# Substitutions in a nanobody modelled against a DUF4258 protein

The target is a DUF4258 domain-containing protein from Gammaproteobacteria, possibly a single domain of it. The site addressed here is a surface of strands and loops with a helix alongside.

Target sequence: MKKNNPQGTVVFTLSEYTARKIINDLAENHTDRIRWSKHIKERMLERGVTTGQVLALLKSKRSVFREGPYLEINGDWKFNIKGMAAGSIIELSVAIKNHNDNPTSILITVWVH

The binder is a 122-residue nanobody, with both chains numbered sequentially rather than by an antibody scheme.

Starting design: QVQLQESGGGLVQAGGSLRLSCAASGNIFSINDGGWYRQAPGKEREFVASIDSNGRTDYADSVKGRFTISRDNAKNTVYLQMNSLKPEDTAVYYCAVRPTLRDTRYRGTIYWGQGTQVTVSS

The predicted pose of the binder on its target:
């Protein structure tokens, strides 16, 4: 089992295309594998962002990568995506765990532009 | 670009404690996330702990409840408080940092420390 050095291989570069496919699929078909951090829930309340807007951005094929995907210290792939959702431009910070094998995501934070 | 200075390692008896520090310097705006890996003789490097820009932490199962990772953003420093040390914690501990840099060509790069030896005697 290869869990001790996820950052050390060239095969670990996650493309924007693949990252989008993963979050599109999670939001369309596997919402039970999307985890909502305490932090994003707090930001959503503060900034008036709904669950529906976040899911719409995750489903979007037109979202724009603002940062990443980058390999995090713990082996997760993190990125920021931005786009229009229900009349607002929002940006999400997302991490993907196990991108090659039953991926899960954690939604880290959100802000409004 | 970025240099990491690790400190706090050494020899300690089982049941003891050590605090590791990792200070990032150079052409850096901030630490985005940081963490620690370790490598014992004859074994592969393994994940120990990480902390992200929001303070969210992650730990290897073998250290949960004994180790605490923290950060000081003003000092661009990551800490690992290691309590209840066991001989199997003996390893070289490597700091890892993914900084926020001015130069976008290097965004997402993880920088590694030189390693600090931790030896836990029984």
């Amino acid at each position: 089992m290869k869990k001790n050095n996820p950052q050390g291989t060239v095969v670990f570069t996650l493309s924007e295309y693949t990252a989008r496919k993963i979050i599109n699929d999670l939001a369309e078909n596997h919402t039970d594998r999307i985890r909502w951090s305490k932090h994003i829930k707090e930001r959503m309340l503060e900034r008036g962002v709904t669950t529906g807007q976040v899911l719409a951005l995750l489903k979007s094929k037109r979202s724009v990568f603002r940062e990443g995907p980058y390999l995090e210290i713990n082996g997760d792939w993190k990125f920021n995506i931005k786009g229009m959702a229900a009349g607002s431009i929002i940006e999400l910070s997302v991490a993907i765990k196990n991108h090659n094998d039953n991926p899960t995501s954690i939604l880290i934070t959100v802000w409004v532009h | 670009q970025v240099q990491l200075q690790e400190s706090g390692g050494g020899l300690v008896q089982a049941g003891g404690s050590l605090r590791l520090s990792c200070a990032a310097s150079g052409n850096i705006f901030s630490i985005n996330d940081g963490g620690w890996y370790r490598q014992a003789p004859g074994k592969e490097r393994e994940f120990v702990a990480s902390i992200d820009s929001n303070g969210r932490t992650d730990y290897a199962d073998s250290v949960k409840g004994r180790f605490t990772i923290s950060r000081d953003n003003a000092k661009n420093t990551v800490y690992l408080q290691m309590n209840s040390l066991k001989p199997e914690d003996t390893a070289v501990y490597y700091c890892a940092v993914r900084p926020t840099l001015r130069d976008t060509r290097y965004r997402g790069t993880i920088y590694w420390g030189q390693g600090t030896q931790v030896t836990v005697s029984s």

In the starting design, binder residues Asp33, Tyr37, Ser50, Ala96 and Ile110 surround the target's Ile73, which projects from a loop. Binder Phe47 and Asp58 meet the target's Asn74, and binder Arg98 rests on the target's Tyr70.

Every structure and outcome below is computed, with no laboratory measurement behind it. Substitutions are always in the binder, and each mutant is built on and compared with the running best, initially the starting design.

## 1. Gly35Leu and Asp58Gln

Gly35 in CDR1 grazes the target's Ile73, while Asp58 in CDR2 packs against and hydrogen-bonds to the target's Asn74. Following Gly35Leu and Asp58Gln, predicted binding is greatly reduced. No reliable complex emerges. Leucine may crowd Ile73, or the longer glutamine may misplace the hydrogen bond.

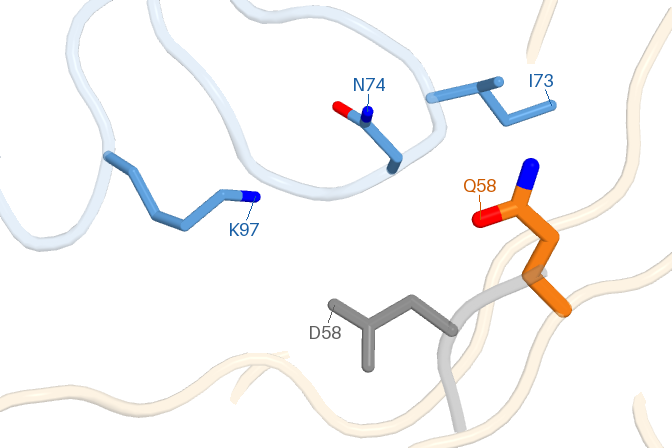
Asp58Gln near target Ile73, Asn74 and Lys97, with the old side chain gray, the new one orange and target residues blue. Only one of the repeated predictions is pictured each time, with dashes for its possible hydrogen bonds; some don't hold up in repeat predictions, and the text doesn't count them.

## 2. Asn54Tyr

Asn54 in CDR2 only brushes the target's Ile108. Consider Asn54Tyr, which is predicted to improve binding. The tyrosine packs against the target's His39, Ile108 and Thr109, probably because its ring covers nonpolar surface that a short amide leaves exposed. This mutant becomes the running best.

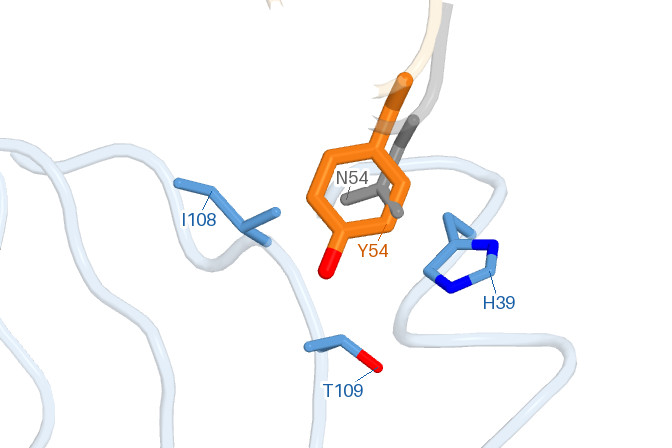
Asn54Tyr beside target His39, Ile108 and Thr109.

## 3. Gly35Val, Ser50Lys, Tyr54Ala and Asp58Lys

Gly35 and the new Tyr54 sit as described. In CDR2, Ser50 touches the target's Ile73 and Asn74, and Asp58 now also forms a salt bridge with the target's Lys97, despite lying near the target's Asp76. One would expect this mutant to bind far more weakly than the running best. Its placement is uncertain, and several causes are plausible: alanine removes the ring, Lys58 would face a like charge in Lys97, and Val35 and Lys50 add bulk around Ile73.

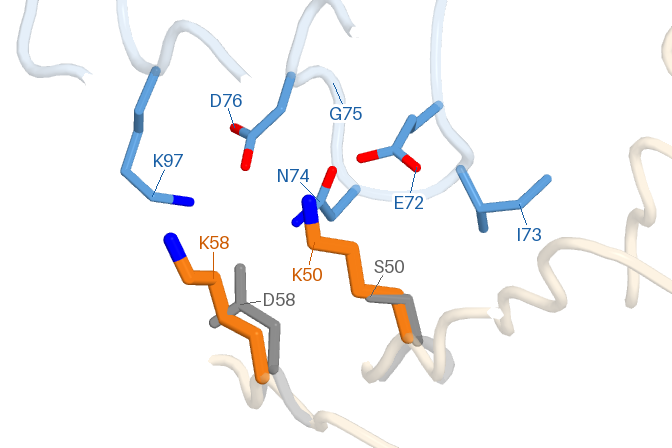
Asp58Lys and Ser50Lys laid onto the earlier pose, near target Ile73, Asn74, Asp76 and Lys97.

## 4. Gly35Glu and Arg98Phe

Gly35 borders the target's Ile73, and Arg98 in CDR3 lies against the target's Tyr70. In this mutant, the binder's predicted hold is much weaker, with no dependable pose. Glutamate would bring charge beside a hydrophobic side chain, while phenylalanine removes a positive charge near the target's Glu72. Either could be responsible.

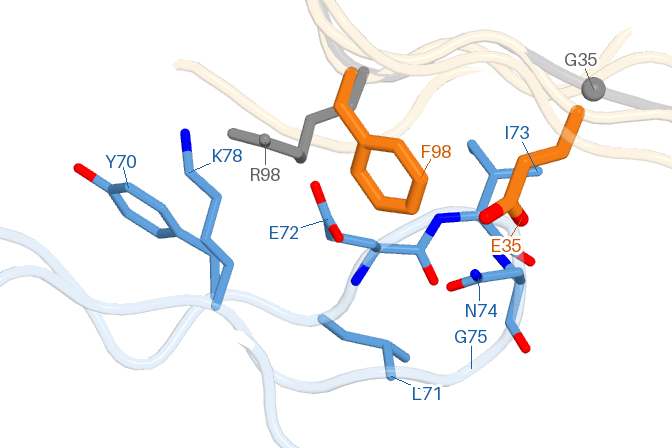
Arg98Phe and Gly35Glu laid onto the earlier pose, near target Tyr70, Glu72 and Ile73.

## 5. Gly34Pro, Arg56His, Ala96Phe and Tyr111Phe

Gly34 in CDR1 skims the target's Ile73, and Ala96 in CDR3 packs against it. Arg56 in CDR2 contacts the target's Ile106, whereas binder Tyr111 in CDR3 has no stable partner. In the model, these substitutions appear to leave the binder far worse at binding. Without a trustworthy complex the cause is open, although proline could distort the backbone and Phe96 could occupy space that Ile73 needs.

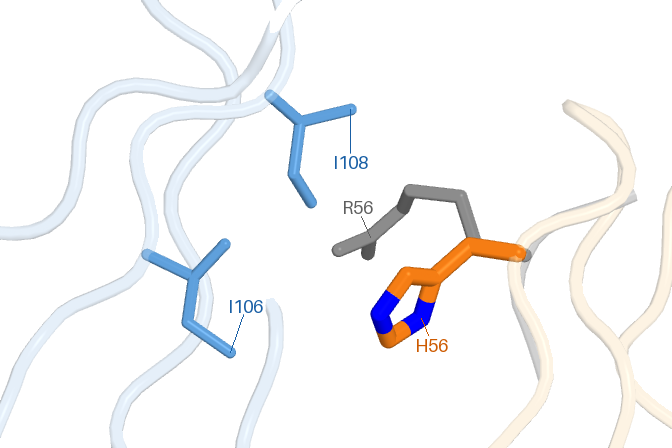
Arg56His laid onto the earlier pose, near target Ile106 and Ile108.

## 6. Ser50Thr and Asp58Gly

Both original residues touch the target's Asn74, with Ser50 also reaching target Ile73 and Asp58 pairing with target Lys97. Following these substitutions, predicted binding falls sharply, and no convincing pose remains. Glycine can supply neither the side-chain hydrogen bond nor the salt bridge, although threonine's added methyl group may also interfere.

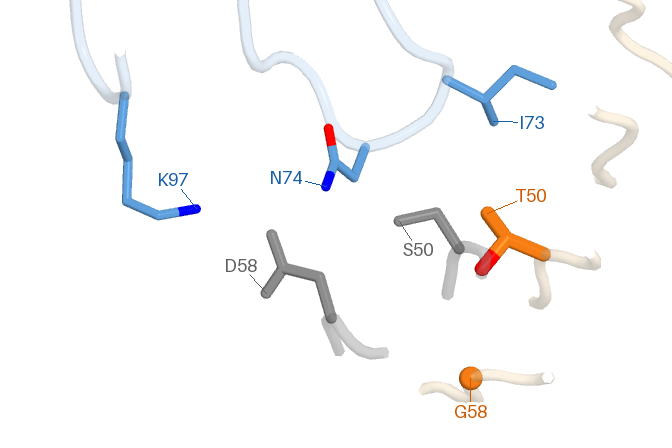
Ser50Thr and Asp58Gly near target Ile73, Asn74 and Lys97.

## 7. Tyr54Ile, Arg107Val, Gly108Asn and Ile110Met

Tyr54 covers the target's His39, Ile108 and Thr109. In the binder's CDR3, Arg107 makes no lasting contact, Gly108 grazes target Tyr70, and Ile110 packs against target Ile73. Together, these substitutions tend to leave predicted binding about where it was.

Ile54 retains the target's His39 and Ile108 but not Thr109, Asn108 packs on Tyr70, and Met110 keeps the contact with Ile73. Val107 remains unengaged, and binder Ser50 loses the target's Asn74. Nonpolar replacements thus seem tolerable at 54 and 110, though gains and losses may cancel. The running best is retained.

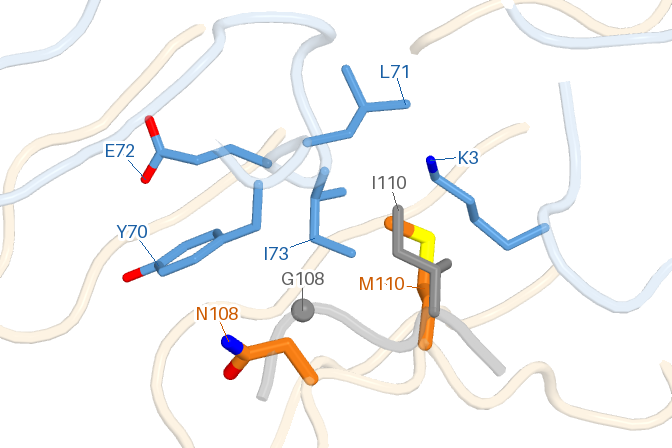
Ile110Met and Gly108Asn near target Tyr70, Leu71 and Ile73.

## 8. Ile110Asp

Ile110 provides a hydrocarbon surface against the target's Ile73. One would expect the Ile110Asp mutant to bind much more weakly than the running best. It has no credible pose, and here a single substitution is responsible. Aspartate probably both removes nonpolar packing and places a charge where shedding water is costly.

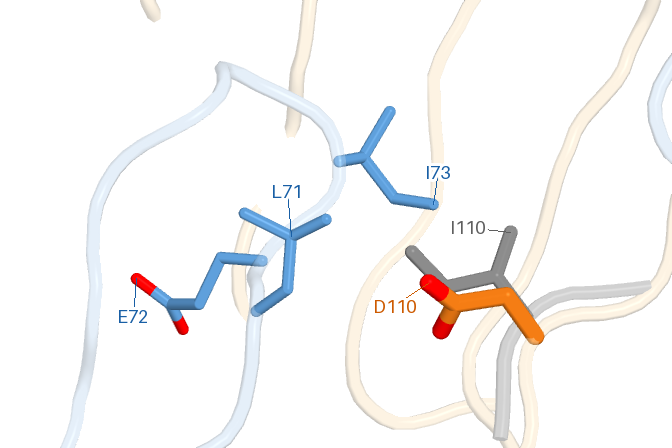
Ile110Asp laid onto the earlier pose, near target Leu71, Glu72 and Ile73.

## 9. Gly34Pro and Ile110Ser

Gly34 lightly touches the target's Ile73, and Ile110 sits firmly against it. In this mutant, the modelled hold on the target is far weaker, and the binder finds no clear placement. A small, polar serine would fit the idea that position 110 needs nonpolar bulk, but the proline may be damaging in its own right.

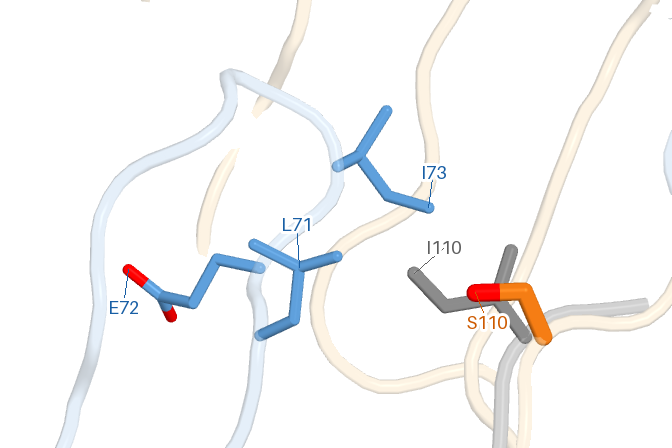
Ile110Ser laid onto the earlier pose, near target Leu71, Glu72 and Ile73.

## 10. Gly35Ser, Asp58Glu, Arg98Ala and Ile110His

Gly35 and Ile110 flank the target's Ile73, Asp58 engages target Asn74 and Lys97, and Arg98 meets target Tyr70. In the model, this combination appears to leave the binder much poorer at binding, without a reliable pose. Serine and glutamate are modest changes, but they arrive with a truncated arginine and a polar ring at 110, so their own effects cannot be judged.

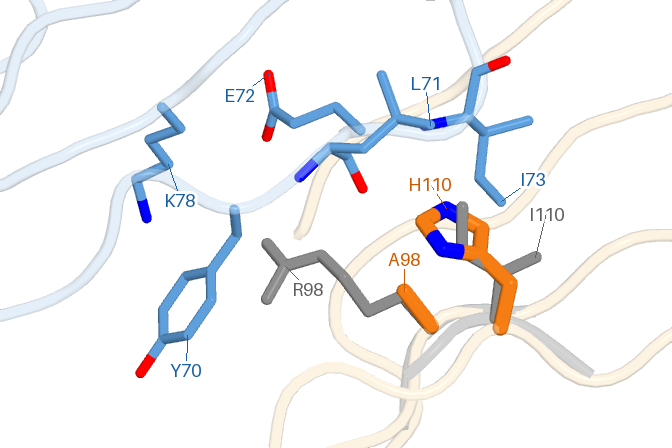
Arg98Ala and Ile110His laid onto the earlier pose, near target Tyr70, Glu72 and Ile73.

## 11. Ser50Asp and Ile110Tyr

Ser50 and Ile110 both contact the target's Ile73, and the serine also touches target Asn74. Following these substitutions, predicted binding is severely reduced and the arrangement becomes uncertain. Aspartate introduces charge beside Ile73, while tyrosine's rigid ring may not fit where flexible methionine does.

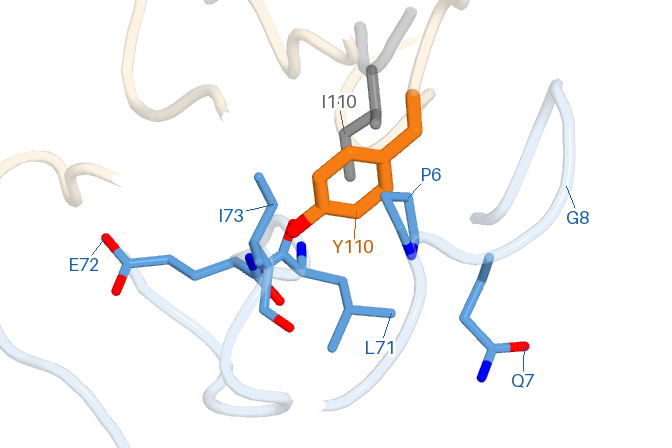
Ile110Tyr near target Pro6, Leu71 and Ile73.

## 12. Gly35Tyr and Tyr54Gly

Gly35 lies at the edge of the target's Ile73, and Tyr54 packs on target His39, Ile108 and Thr109. Consider this pair, which is predicted to worsen binding greatly. No dependable complex forms. Glycine forfeits the packing at 54, but the starting design has a pose with little contact there, so crowding by Tyr35 is the stronger suspect.

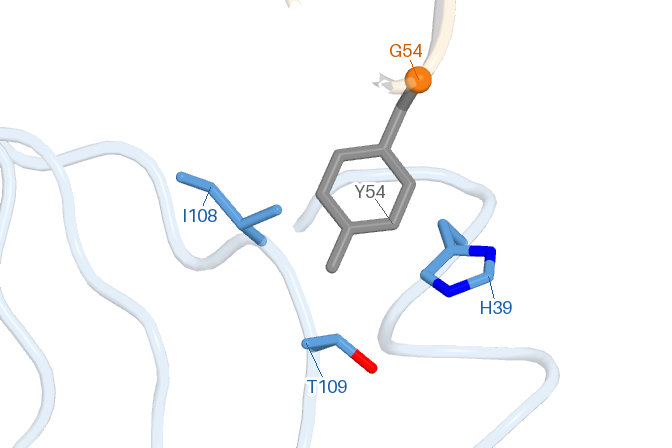
Tyr54Gly laid onto the earlier pose, near target His39, Ile108 and Thr109.

## 13. Gly35Met and Gly108Lys

Binder Gly35 and Gly108 make glancing contact with the target's Ile73 and Tyr70, respectively. One would expect this mutant to bind far less tightly than the running best, and its pose is unresolved. Position 108 has accepted asparagine, which points tentatively to Met35, although lysine's length and charge could also matter.

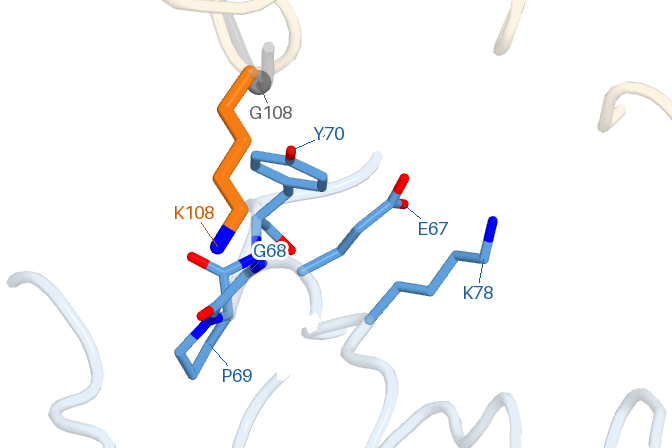
Gly108Lys laid onto the earlier pose, near target Glu67, Tyr70 and Lys78.

## 14. Asp33Val and Pro99Val

Asp33 in CDR1 packs on the target's Ile73 and hydrogen-bonds to its backbone, but sits near the like-charged target Glu72. Pro99 in CDR3 has no steady partner. In this mutant, the binder's predicted hold is stronger.

Val33 packs on both Glu72 and Ile73, while Val99 makes no lasting contact. Binder Arg107 gains a salt bridge with the target's Glu67, although Ser50 loses its packing on Ile73 and Asn74, and Asp58 its packing on Asn74. Relief of repulsion may outweigh the lost hydrogen bond, or removing proline may let CDR3 settle differently. Both substitutions enter the running best.

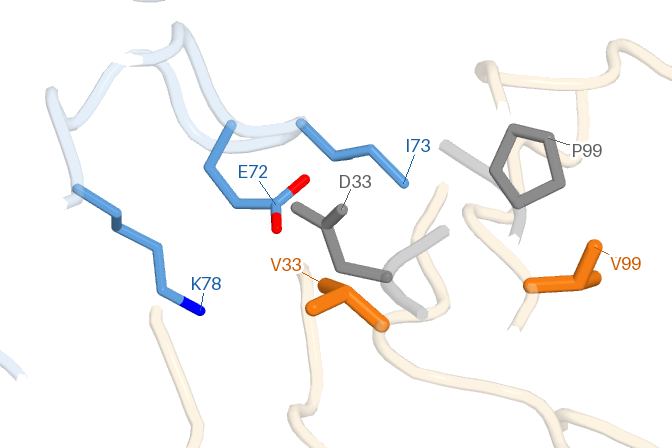
Asp33Val and Pro99Val near target Glu72, Ile73 and Lys78.

## 15. Gly35Met and Val97Leu

Gly35 and the CDR3 residue Val97 each barely reach the target's Ile73. In the model, these substitutions appear to leave the binder far worse at binding, with no secure placement. Both enlarge side chains near Ile73, so overpacking is a reasonable inference.

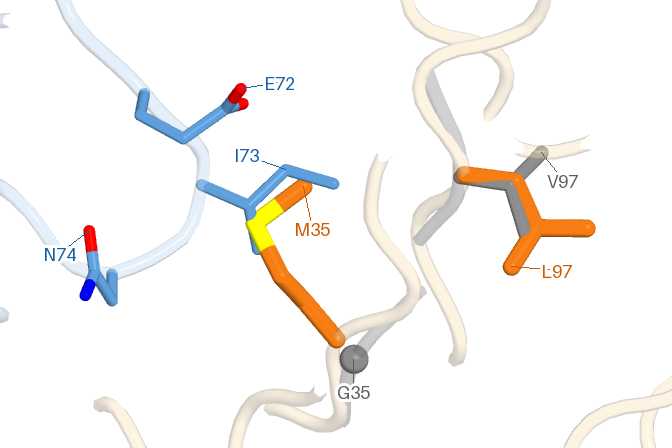
Gly35Met and Val97Leu laid onto the earlier pose, near target Glu72, Ile73 and Asn74.

## 16. Ser53Trp, Asp103Glu, Tyr106Thr and Thr109Ile

Binder Ser53 lies in CDR2, and binder Asp103, Tyr106 and Thr109 in CDR3; none touches the target consistently. Following these substitutions, predicted binding is enhanced. The new residues also lack steady contacts, so the interface does not explain the gain, though altered loop preferences might. All four are carried forward.

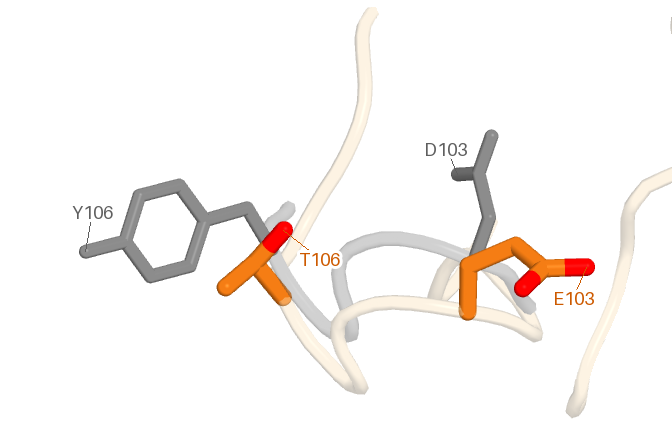
Tyr106Thr and Asp103Glu, with no target residue close enough to draw.

## 17. Ser30Arg and Arg102Ser

Neither Ser30 in CDR1 nor Arg102 in CDR3 has a regular target contact. Consider this pair, which tends to improve predicted binding. The replacements remain unengaged, but binder Glu103 now packs against and hydrogen-bonds to the target's Trp111, and the backbone of binder Thr104 hydrogen-bonds to target Asn80. Binder Arg107 loses its packing and salt bridge with target Glu67. CDR3 seems to rearrange, though neither substitution can be credited alone. Both are kept.

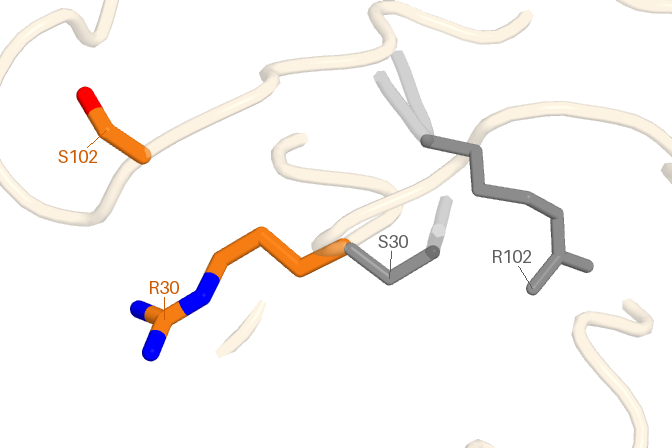
Ser30Arg and Arg102Ser, with no target residue close enough to draw.

## The resulting design and the target's preferences

The best design overall is mutant 17, which combines Ser30Arg, Asp33Val, Ser53Trp, Asn54Tyr, Pro99Val, Arg102Ser, Asp103Glu, Tyr106Thr and Thr109Ile. It has a confidently modelled interface and is predicted to bind far better than the starting design.

Final design: QVQLQESGGGLVQAGGSLRLSCAASGNIFRINVGGWYRQAPGKEREFVASIDWYGRTDYADSVKGRFTISRDNAKNTVYLQMNSLKPEDTAVYYCAVRVTLSETRTRGIIYWGQGTQVTVSS

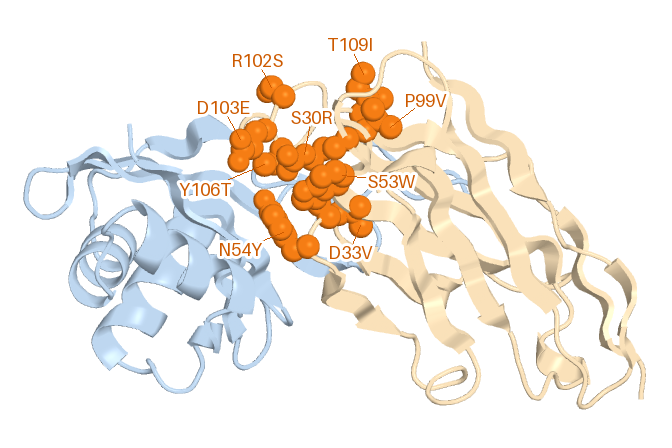
The final complex, with the target pale blue, the binder pale orange and side chains that differ from the start as orange spheres.

The predictions favor a snug, largely nonpolar enclosure for the target's Ile73. Binder Val33, Tyr37, Phe47 and Ala96 provide it, with Tyr37 also hydrogen-bonding to the target backbone. Position 110 appears to need an aliphatic residue such as isoleucine or methionine, even though Ile110 is not among the final steady contacts. Every mutant replacing Gly35 fares badly, but always with other substitutions present, so keeping glycine is prudent rather than proven.

Beside this enclosure, the predictions favor a large hydrophobic side chain at binder position 54, with tyrosine against the target's His39 and Ile108 the only isolated gain. Binder Arg56 adds packing on target Ile106, and Asp58 suits target Asn74 and Lys97.

Along the target's strands, the favored CDR3 offers positive charges and hydrogen bonds. Binder Arg98 and Arg105 form salt bridges with target Glu72 and Glu67, respectively. Binder Thr106 hydrogen-bonds to target Tyr70 and Asn80, Arg107 packs on Tyr70, and Glu103 and Thr104 meet target Trp111.

The clearest thing to avoid is aspartate at binder position 110. On the weaker evidence of combined substitutions, the predictions also disfavor added bulk at binder positions 35, 50, 96 and 97, proline at 34, an acidic residue at 33 beside the target's Glu72, and the loss of binder Asp58 or Arg98.